Side-chain substitutions in a minibinder against a Magnetospirillum molischianum peptidase A2 domain-containing protein

Target sequence: MPLLECGFPGGGDYSASDSLTNIGPTLFVDIGFDTGVNYAALSHGAQLLSQATGVPALLDTGAAESCIDDSLARSINLPIIDRVMVSGVGGATEVNVYLAHIVVPAIGYIQWGRFAGALLTNGGQVHRALIGRTLLRDVLVVYDGREGKVKLAY

Starting binder, 63 residues: MKLYNDKTEEWEELDEEFETEEEAEEYLREELGAEDIELIYTGVSDRGLVLFRWDGYYASFLL

Folding the sequences together gives this model.
Amino acid sequence: MPLLECGFPGGGDYSASDSLTNIGPTLFVDIGFDTGVNYAALSHGAQLLSQATGVPALLDTGAAESCIDDSLARSINLPIIDRVMVSGVGGATEVNVYLAHIVVPAIGYIQWGRFAGALLTNGGQVHRALIGRTLLRDVLVVYDGREGKVKLAY
Amino acid sequence: MKLYNDKTEEWEELDEEFETEEEAEEYLREELGAEDIELIYTGVSDRGLVLFRWDGYYASFLL
């Protein structure tokens, strides 16, 4: 069973455990929309054109679905298809909805469809995407908070 | 039909329904003056979503 490390090595200004606590488990993803692709008929091993590569994304068990930072989505000109209300701790807000793909190259995973534009960078966070349970349902995750390590078995 | 103007970042909702992609495109040309309309997406598995783009606009609707 292949493993991907989503935790932190430690050293520098913070221990691995502190980094995991403060930052959260992180994947690197490619994001885009490829007009030359029939997404409904993707063949195994298809290569997609991504307009943003190596994007830090949070592994987020608290989110049902993945989302993309709204400013990133607009900066790479993802097709915008809808505006919806979403509820949160602070109440309801409107968000844009985009067509996109998210690729996790390290594990060969592709997710495509509709993604909400989240306001992720307003708080100074490093992540430009959240990876929700729609991806996580296909993997085993071991979260070792004492060592600051997160293993993703796929 | 929902319209998004990416220059003003404003949405508009039009109370229009269409039975085909061709009917919707004709409406955009004739009633909204859209030119050089590009069909960006159409997907049966996505509840029949159709997406057009022209001159700074996106138009999305469900068949």

The site on this peptidase A2 domain-containing protein centers on target residues P79 to V84, a loop running into a strand. Around them are the target's F33, T35, L99, W112 and R114, with R74 on a helix and N77 in a loop. The binder meets this surface mainly with its strands. All structures and outcomes here come from a prediction model, so real binding may differ. Each step makes substitutions in the baseline, meaning the best binder so far.

The first step is G43E/V44D, which looks like a better binder than the start in the prediction and becomes the baseline. Neither original residue has a lasting target contact. E43, on the binder's third strand, now forms a salt bridge with target R114, replacing the one from binder D46, and binder Y41 gains contact with target F33. Loop residue D44 finds no partner. The strand may be a better place for the acid, though the two substitutions are not tested separately.

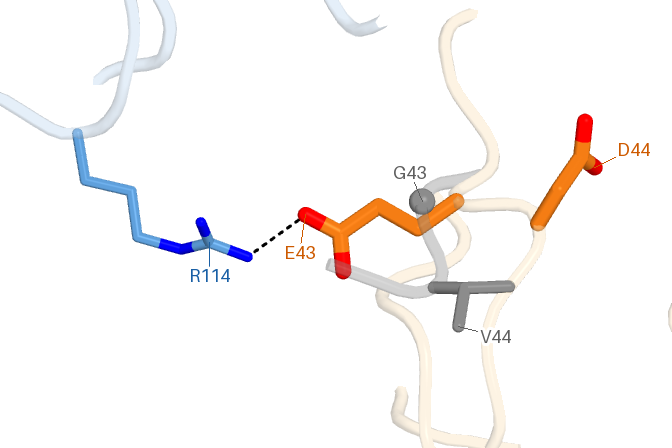
G43E/V44D near target R114, with old side chains in gray, new ones in orange and target residues in blue. Here and below, any dashes link polar atoms that lie close in one sampled model; the discussion ignores those that don't recur across predictions.

Next, D6Y/I40Y likely disfavors complex formation by a wide margin, so the baseline stays. Binder loop residue D6 only grazes target R74, while I40, on the third strand, rests against target F33 and P79. The variant cannot be placed reliably. A tyrosine may fit that hydrophobic spot poorly, but the lost acid could matter too.

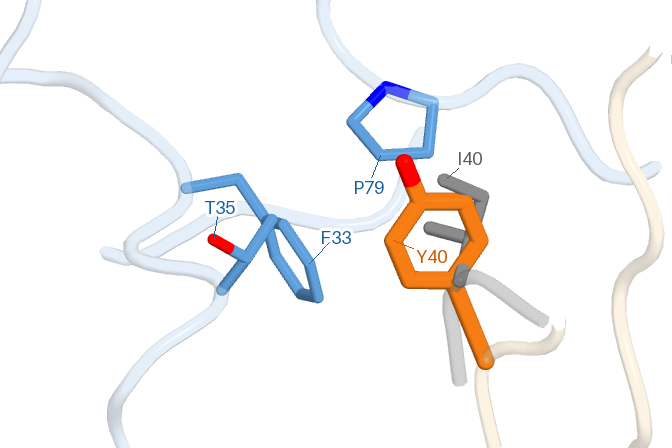
I40Y laid onto the baseline's pose, with target F33, T35 and P79.

Following L49V/Y58R, the binder is predicted to bind more weakly, and both are dropped. L49, on the fourth strand, touches target I81 and L99, and Y58, on the fifth, covers target P79 and I80. No dependable binding mode emerges. Shortening one side chain and swapping a ring for a charge could each weaken this nonpolar packing.

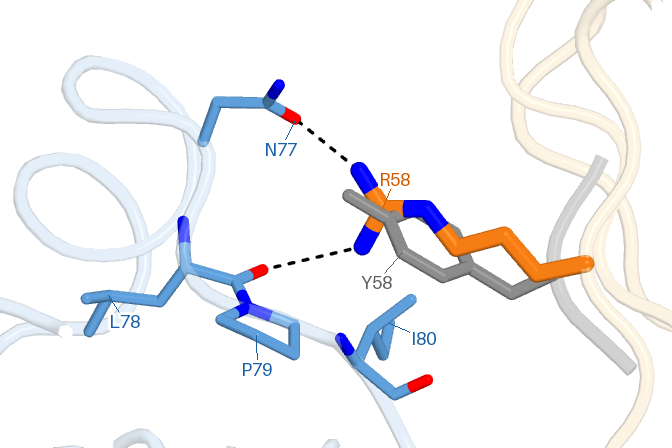
Y58R beside target N77, L78, P79 and I80.

The D6E/I40H variant engages the target far less strongly than the baseline in the model and is set aside. Its position on the target is uncertain. Since binder position 6 stays acidic, suspicion falls on putting a polar ring against target F33 and P79, although glutamate's extra length cannot be excluded.

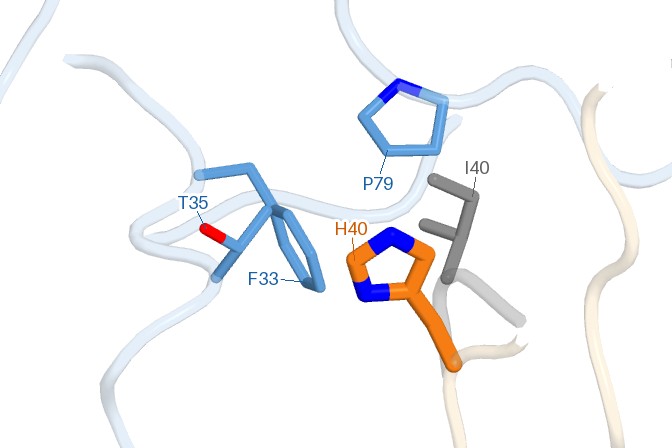
I40H overlaid on the baseline's pose, with target F33, T35 and P79.

Under I40V/Y41I, the predicted affinity moves sharply downward, and the baseline holds. Binder Y41 lies against target F33, L99 and W112, adjoining the patch under I40. Both replacements are hydrophobic but smaller, and the model finds no convincing complex. This surface seems to need size and shape as well as nonpolar character.

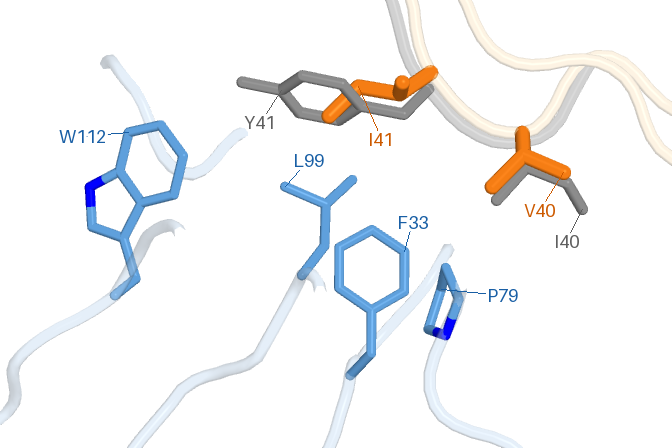
I40V/Y41I laid onto the baseline's pose, with target F33, P79, L99 and W112.

The D6F/Y41P variant looks like a worse binder in the prediction and is not kept. Neither new residue holds a target contact, and the binder shifts: its I40 leaves target P79 for T35, its W11 loses target I81, and its D44 pairs with target R114. Proline removes the aromatic ring and suits a strand poorly, which plausibly explains the movement.

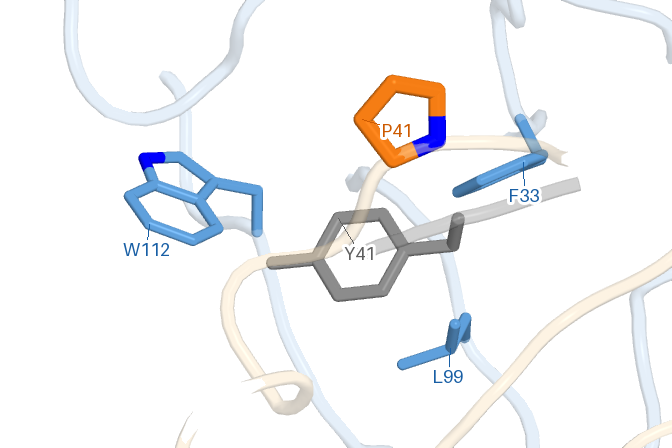
Y41P with target F33, L99 and W112.

F18I/L49V likely favors complex formation, and both are carried forward. Binder loop position 18 has no stable target contact either way, and V49 keeps target I81 but gives up L99. Elsewhere, binder Y4 and D6 gain hydrogen bonds to target R74 and N77, respectively, while binder K2 loses its salt bridge with target D82 and ends up near the like charge of target R83. These mixed changes do not clearly explain the gain. Valine is evidently tolerated, which points to Y58R as the earlier problem.

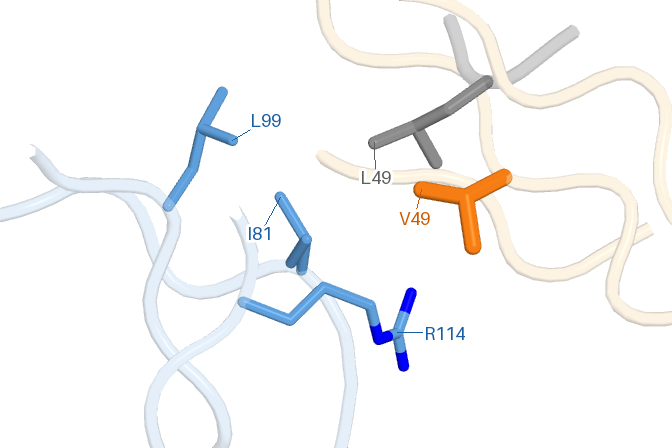
L49V with target I81, L99 and R114.

Following E43Y/R47H, binding is expected to be weaker, so the baseline is unchanged. Binder Y43 still lies against target R114 but cannot form the glutamate's salt bridge. Binder loop residue R47 pairs with target D82, despite sitting near target R114, whereas H47 makes no lasting contact. Losing these charge pairs is the probable cost.

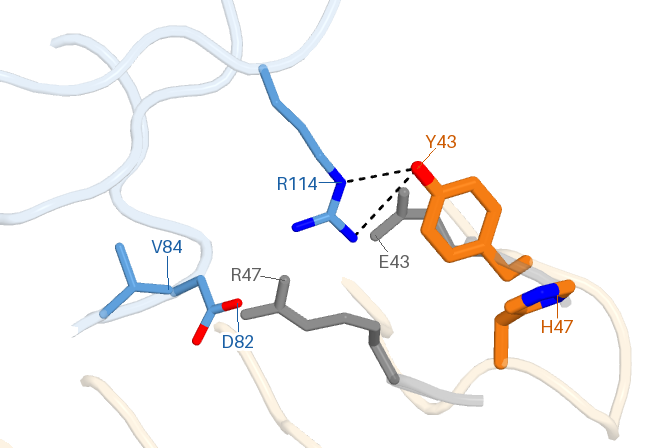
E43Y/R47H with target D82, V84 and R114.

The W11K/L62Y variant engages the target much less strongly in the model and is discarded. W11, on the binder's second strand, spreads across target I80, D82 and R83, and L62, on the fifth, touches target D82. The variant has no trustworthy placement. Lysine cannot supply the indole's flat surface, though tyrosine might also crowd position 62.

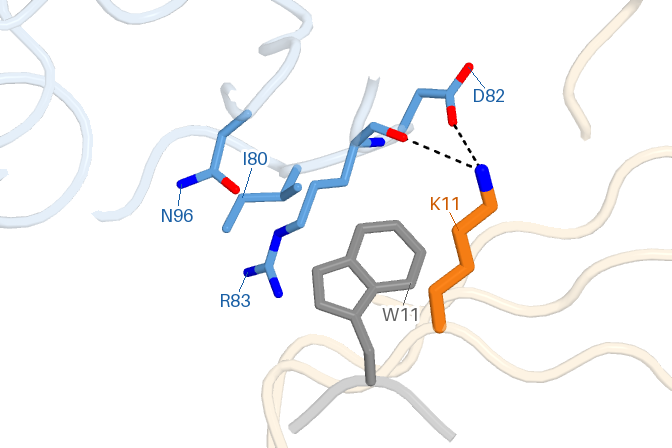
W11K with target I80, D82, R83 and N96.

Under Y4W/W11N, the computed affinity falls steeply, and neither is retained. Y4, on the binder's first strand, contacts target I80 and hydrogen bonds to target R74. Tryptophan lacks its hydroxyl, and asparagine offers little of the surface W11 provides. With the complex left uncertain, either could be responsible.

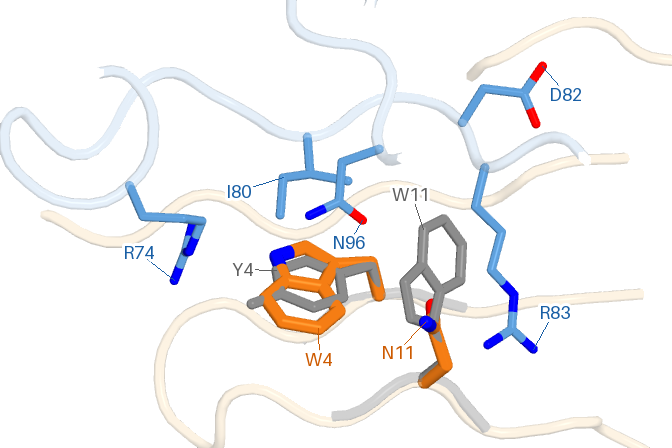
Y4W/W11N overlaid on the baseline's pose, with target R74, I80, D82, R83 and N96.

The K2R/L51F variant looks like a far worse binder in the prediction, leaving the baseline in place. Arginine on the binder's first strand preserves the positive charge near target R83. L51, on the fourth strand, fits against target P79 and I81, where phenylalanine may be too bulky. That remains a guess, since the model cannot settle on an arrangement.

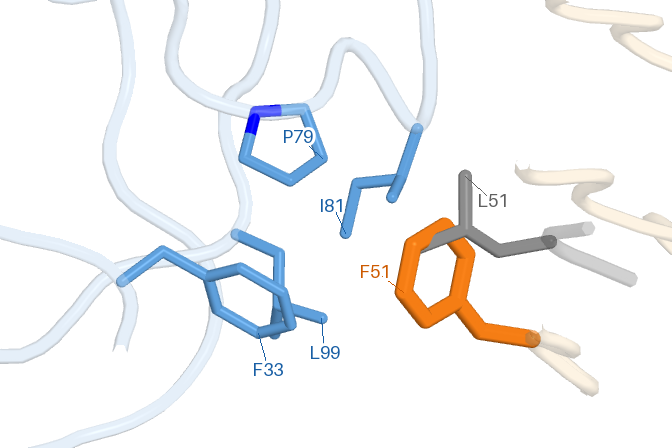
L51F with target F33, P79, I81 and L99.

V50M/S60T likely favors complex formation, and this becomes the baseline. Binder position 50, on the fourth strand, has no persistent target contact before or after. On the fifth strand, T60 keeps serine's hydrogen bond to the backbone of target I80 and adds contact with target I81, as its extra methyl would allow. Binder D6 also gains a salt bridge with target R74, while Y4 loses its hydrogen bond there. Threonine offers the more direct explanation, but methionine may contribute indirectly.

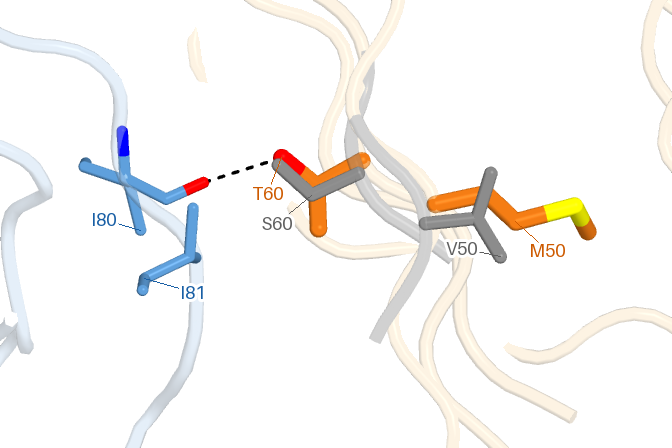
V50M/S60T with target I80 and I81.

Following D6T/W11Y, the binder is predicted to bind much more weakly, and the pair is dropped. Threonine cannot reproduce the salt bridge from binder D6 to target R74, and tyrosine offers a smaller ring to target I80, D82 and R83. No reliable complex results, so the two effects cannot be separated.

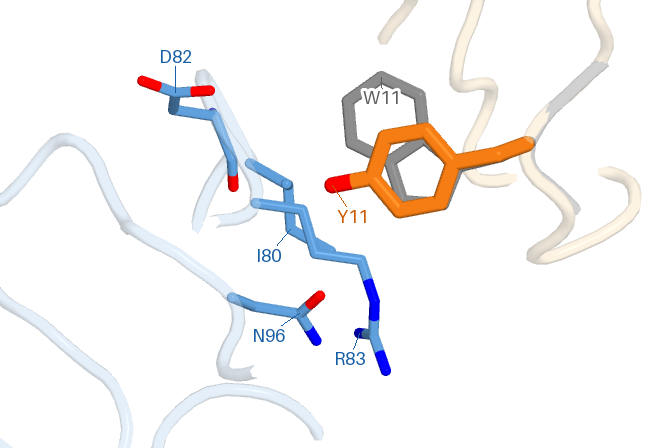
W11Y with target I80, D82, R83 and N96.

The Y4F/D6A variant engages the target far less strongly in the model and is not adopted. Binder F4 still lies against target I80, but A6 loses both the salt bridge to target R74 and the hydrogen bond to target N77. Binder L51 and Y58 also lose some packing. The missing aspartate looks like the larger problem.

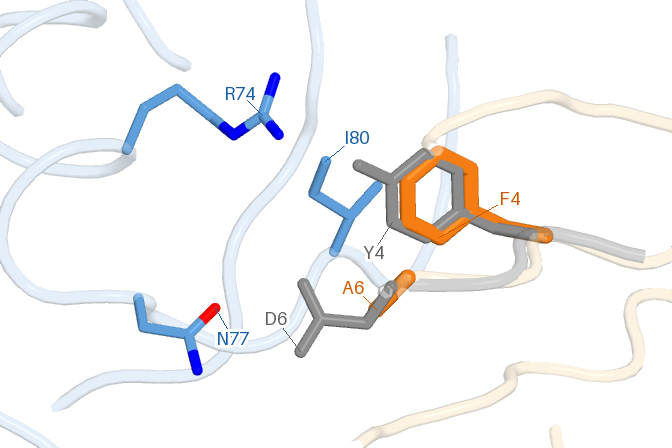
Y4F/D6A with target R74, N77 and I80.

Under D6N/T60N, the predicted affinity moves far downward, and the baseline stands. Binder N6 keeps the hydrogen bond to target N77 but loses the salt bridge, and binder E9 pairs with target R74 instead. N60 still touches target I81, with its hydrogen bond moving from the backbone of I80 to that of I81. The drop suggests that the charge at position 6, threonine's fit at 60, or both are important.

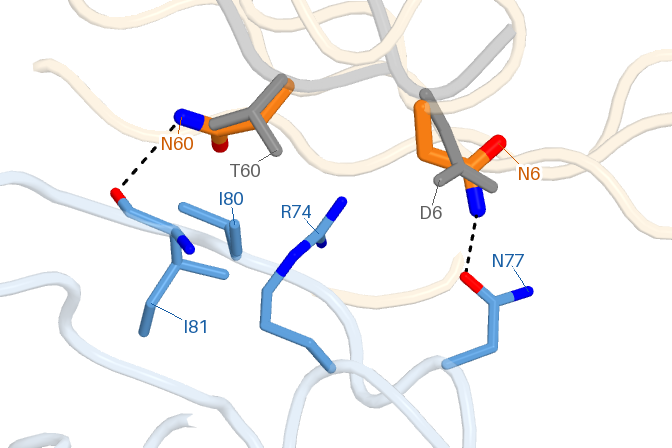
D6N/T60N with target R74, N77, I80 and I81.

The E9L/R47N variant looks like a worse binder in the prediction and is left behind. Position 9, on the binder's second strand, only brushes target R74 with either residue. N47 loses the salt bridge to target D82, as H47 does, which makes the arginine's removal the likelier cause.

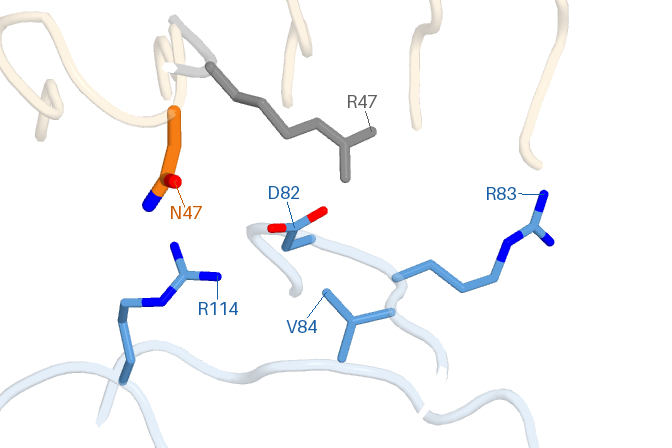
R47N with target D82, R83, V84 and R114.

The best design overall carries F18I/G43E/V44D/L49V/V50M/S60T. It is predicted to bind far better than the start, with a confidently modelled interface.

Final binder: MKLYNDKTEEWEELDEEIETEEEAEEYLREELGAEDIELIYTEDSDRGVMLFRWDGYYATFLL

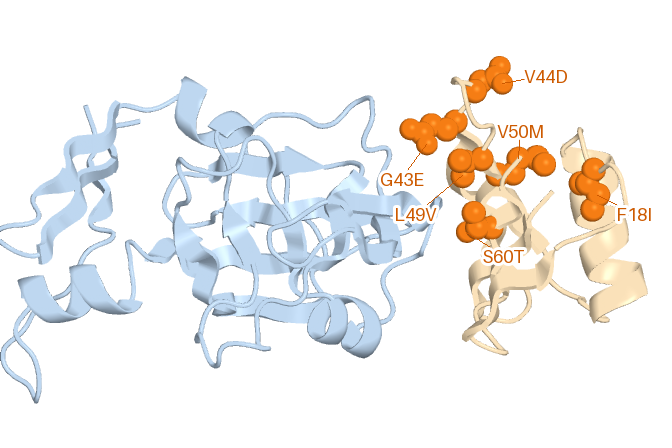
The whole final complex, with the target in pale blue, the binder in pale orange and side chains that differ from the start as orange spheres.

For this target, the predictions favor a fitted hydrophobic center with complementary charges around it, though paired substitutions leave each position's share uncertain. The center uses binder W11 across target I80, D82 and R83, and aromatic Y4 on target I80. Binder Y41 covers target L99 and W112, Y58 covers target F33 and P79, and aliphatic I40, V49 and L51 meet target F33, P79 and I81. At binder position 60, threonine suits the target's I80 backbone and I81 side chain.

Around the edge, the predictions favor binder D6 facing target R74 and N77, E43 facing target R114, and R47 facing target D82. They argue against neutralizing those charges, shrinking W11 or Y41, putting rings at binder positions 40 or 51, and replacing Y58 with a charged residue.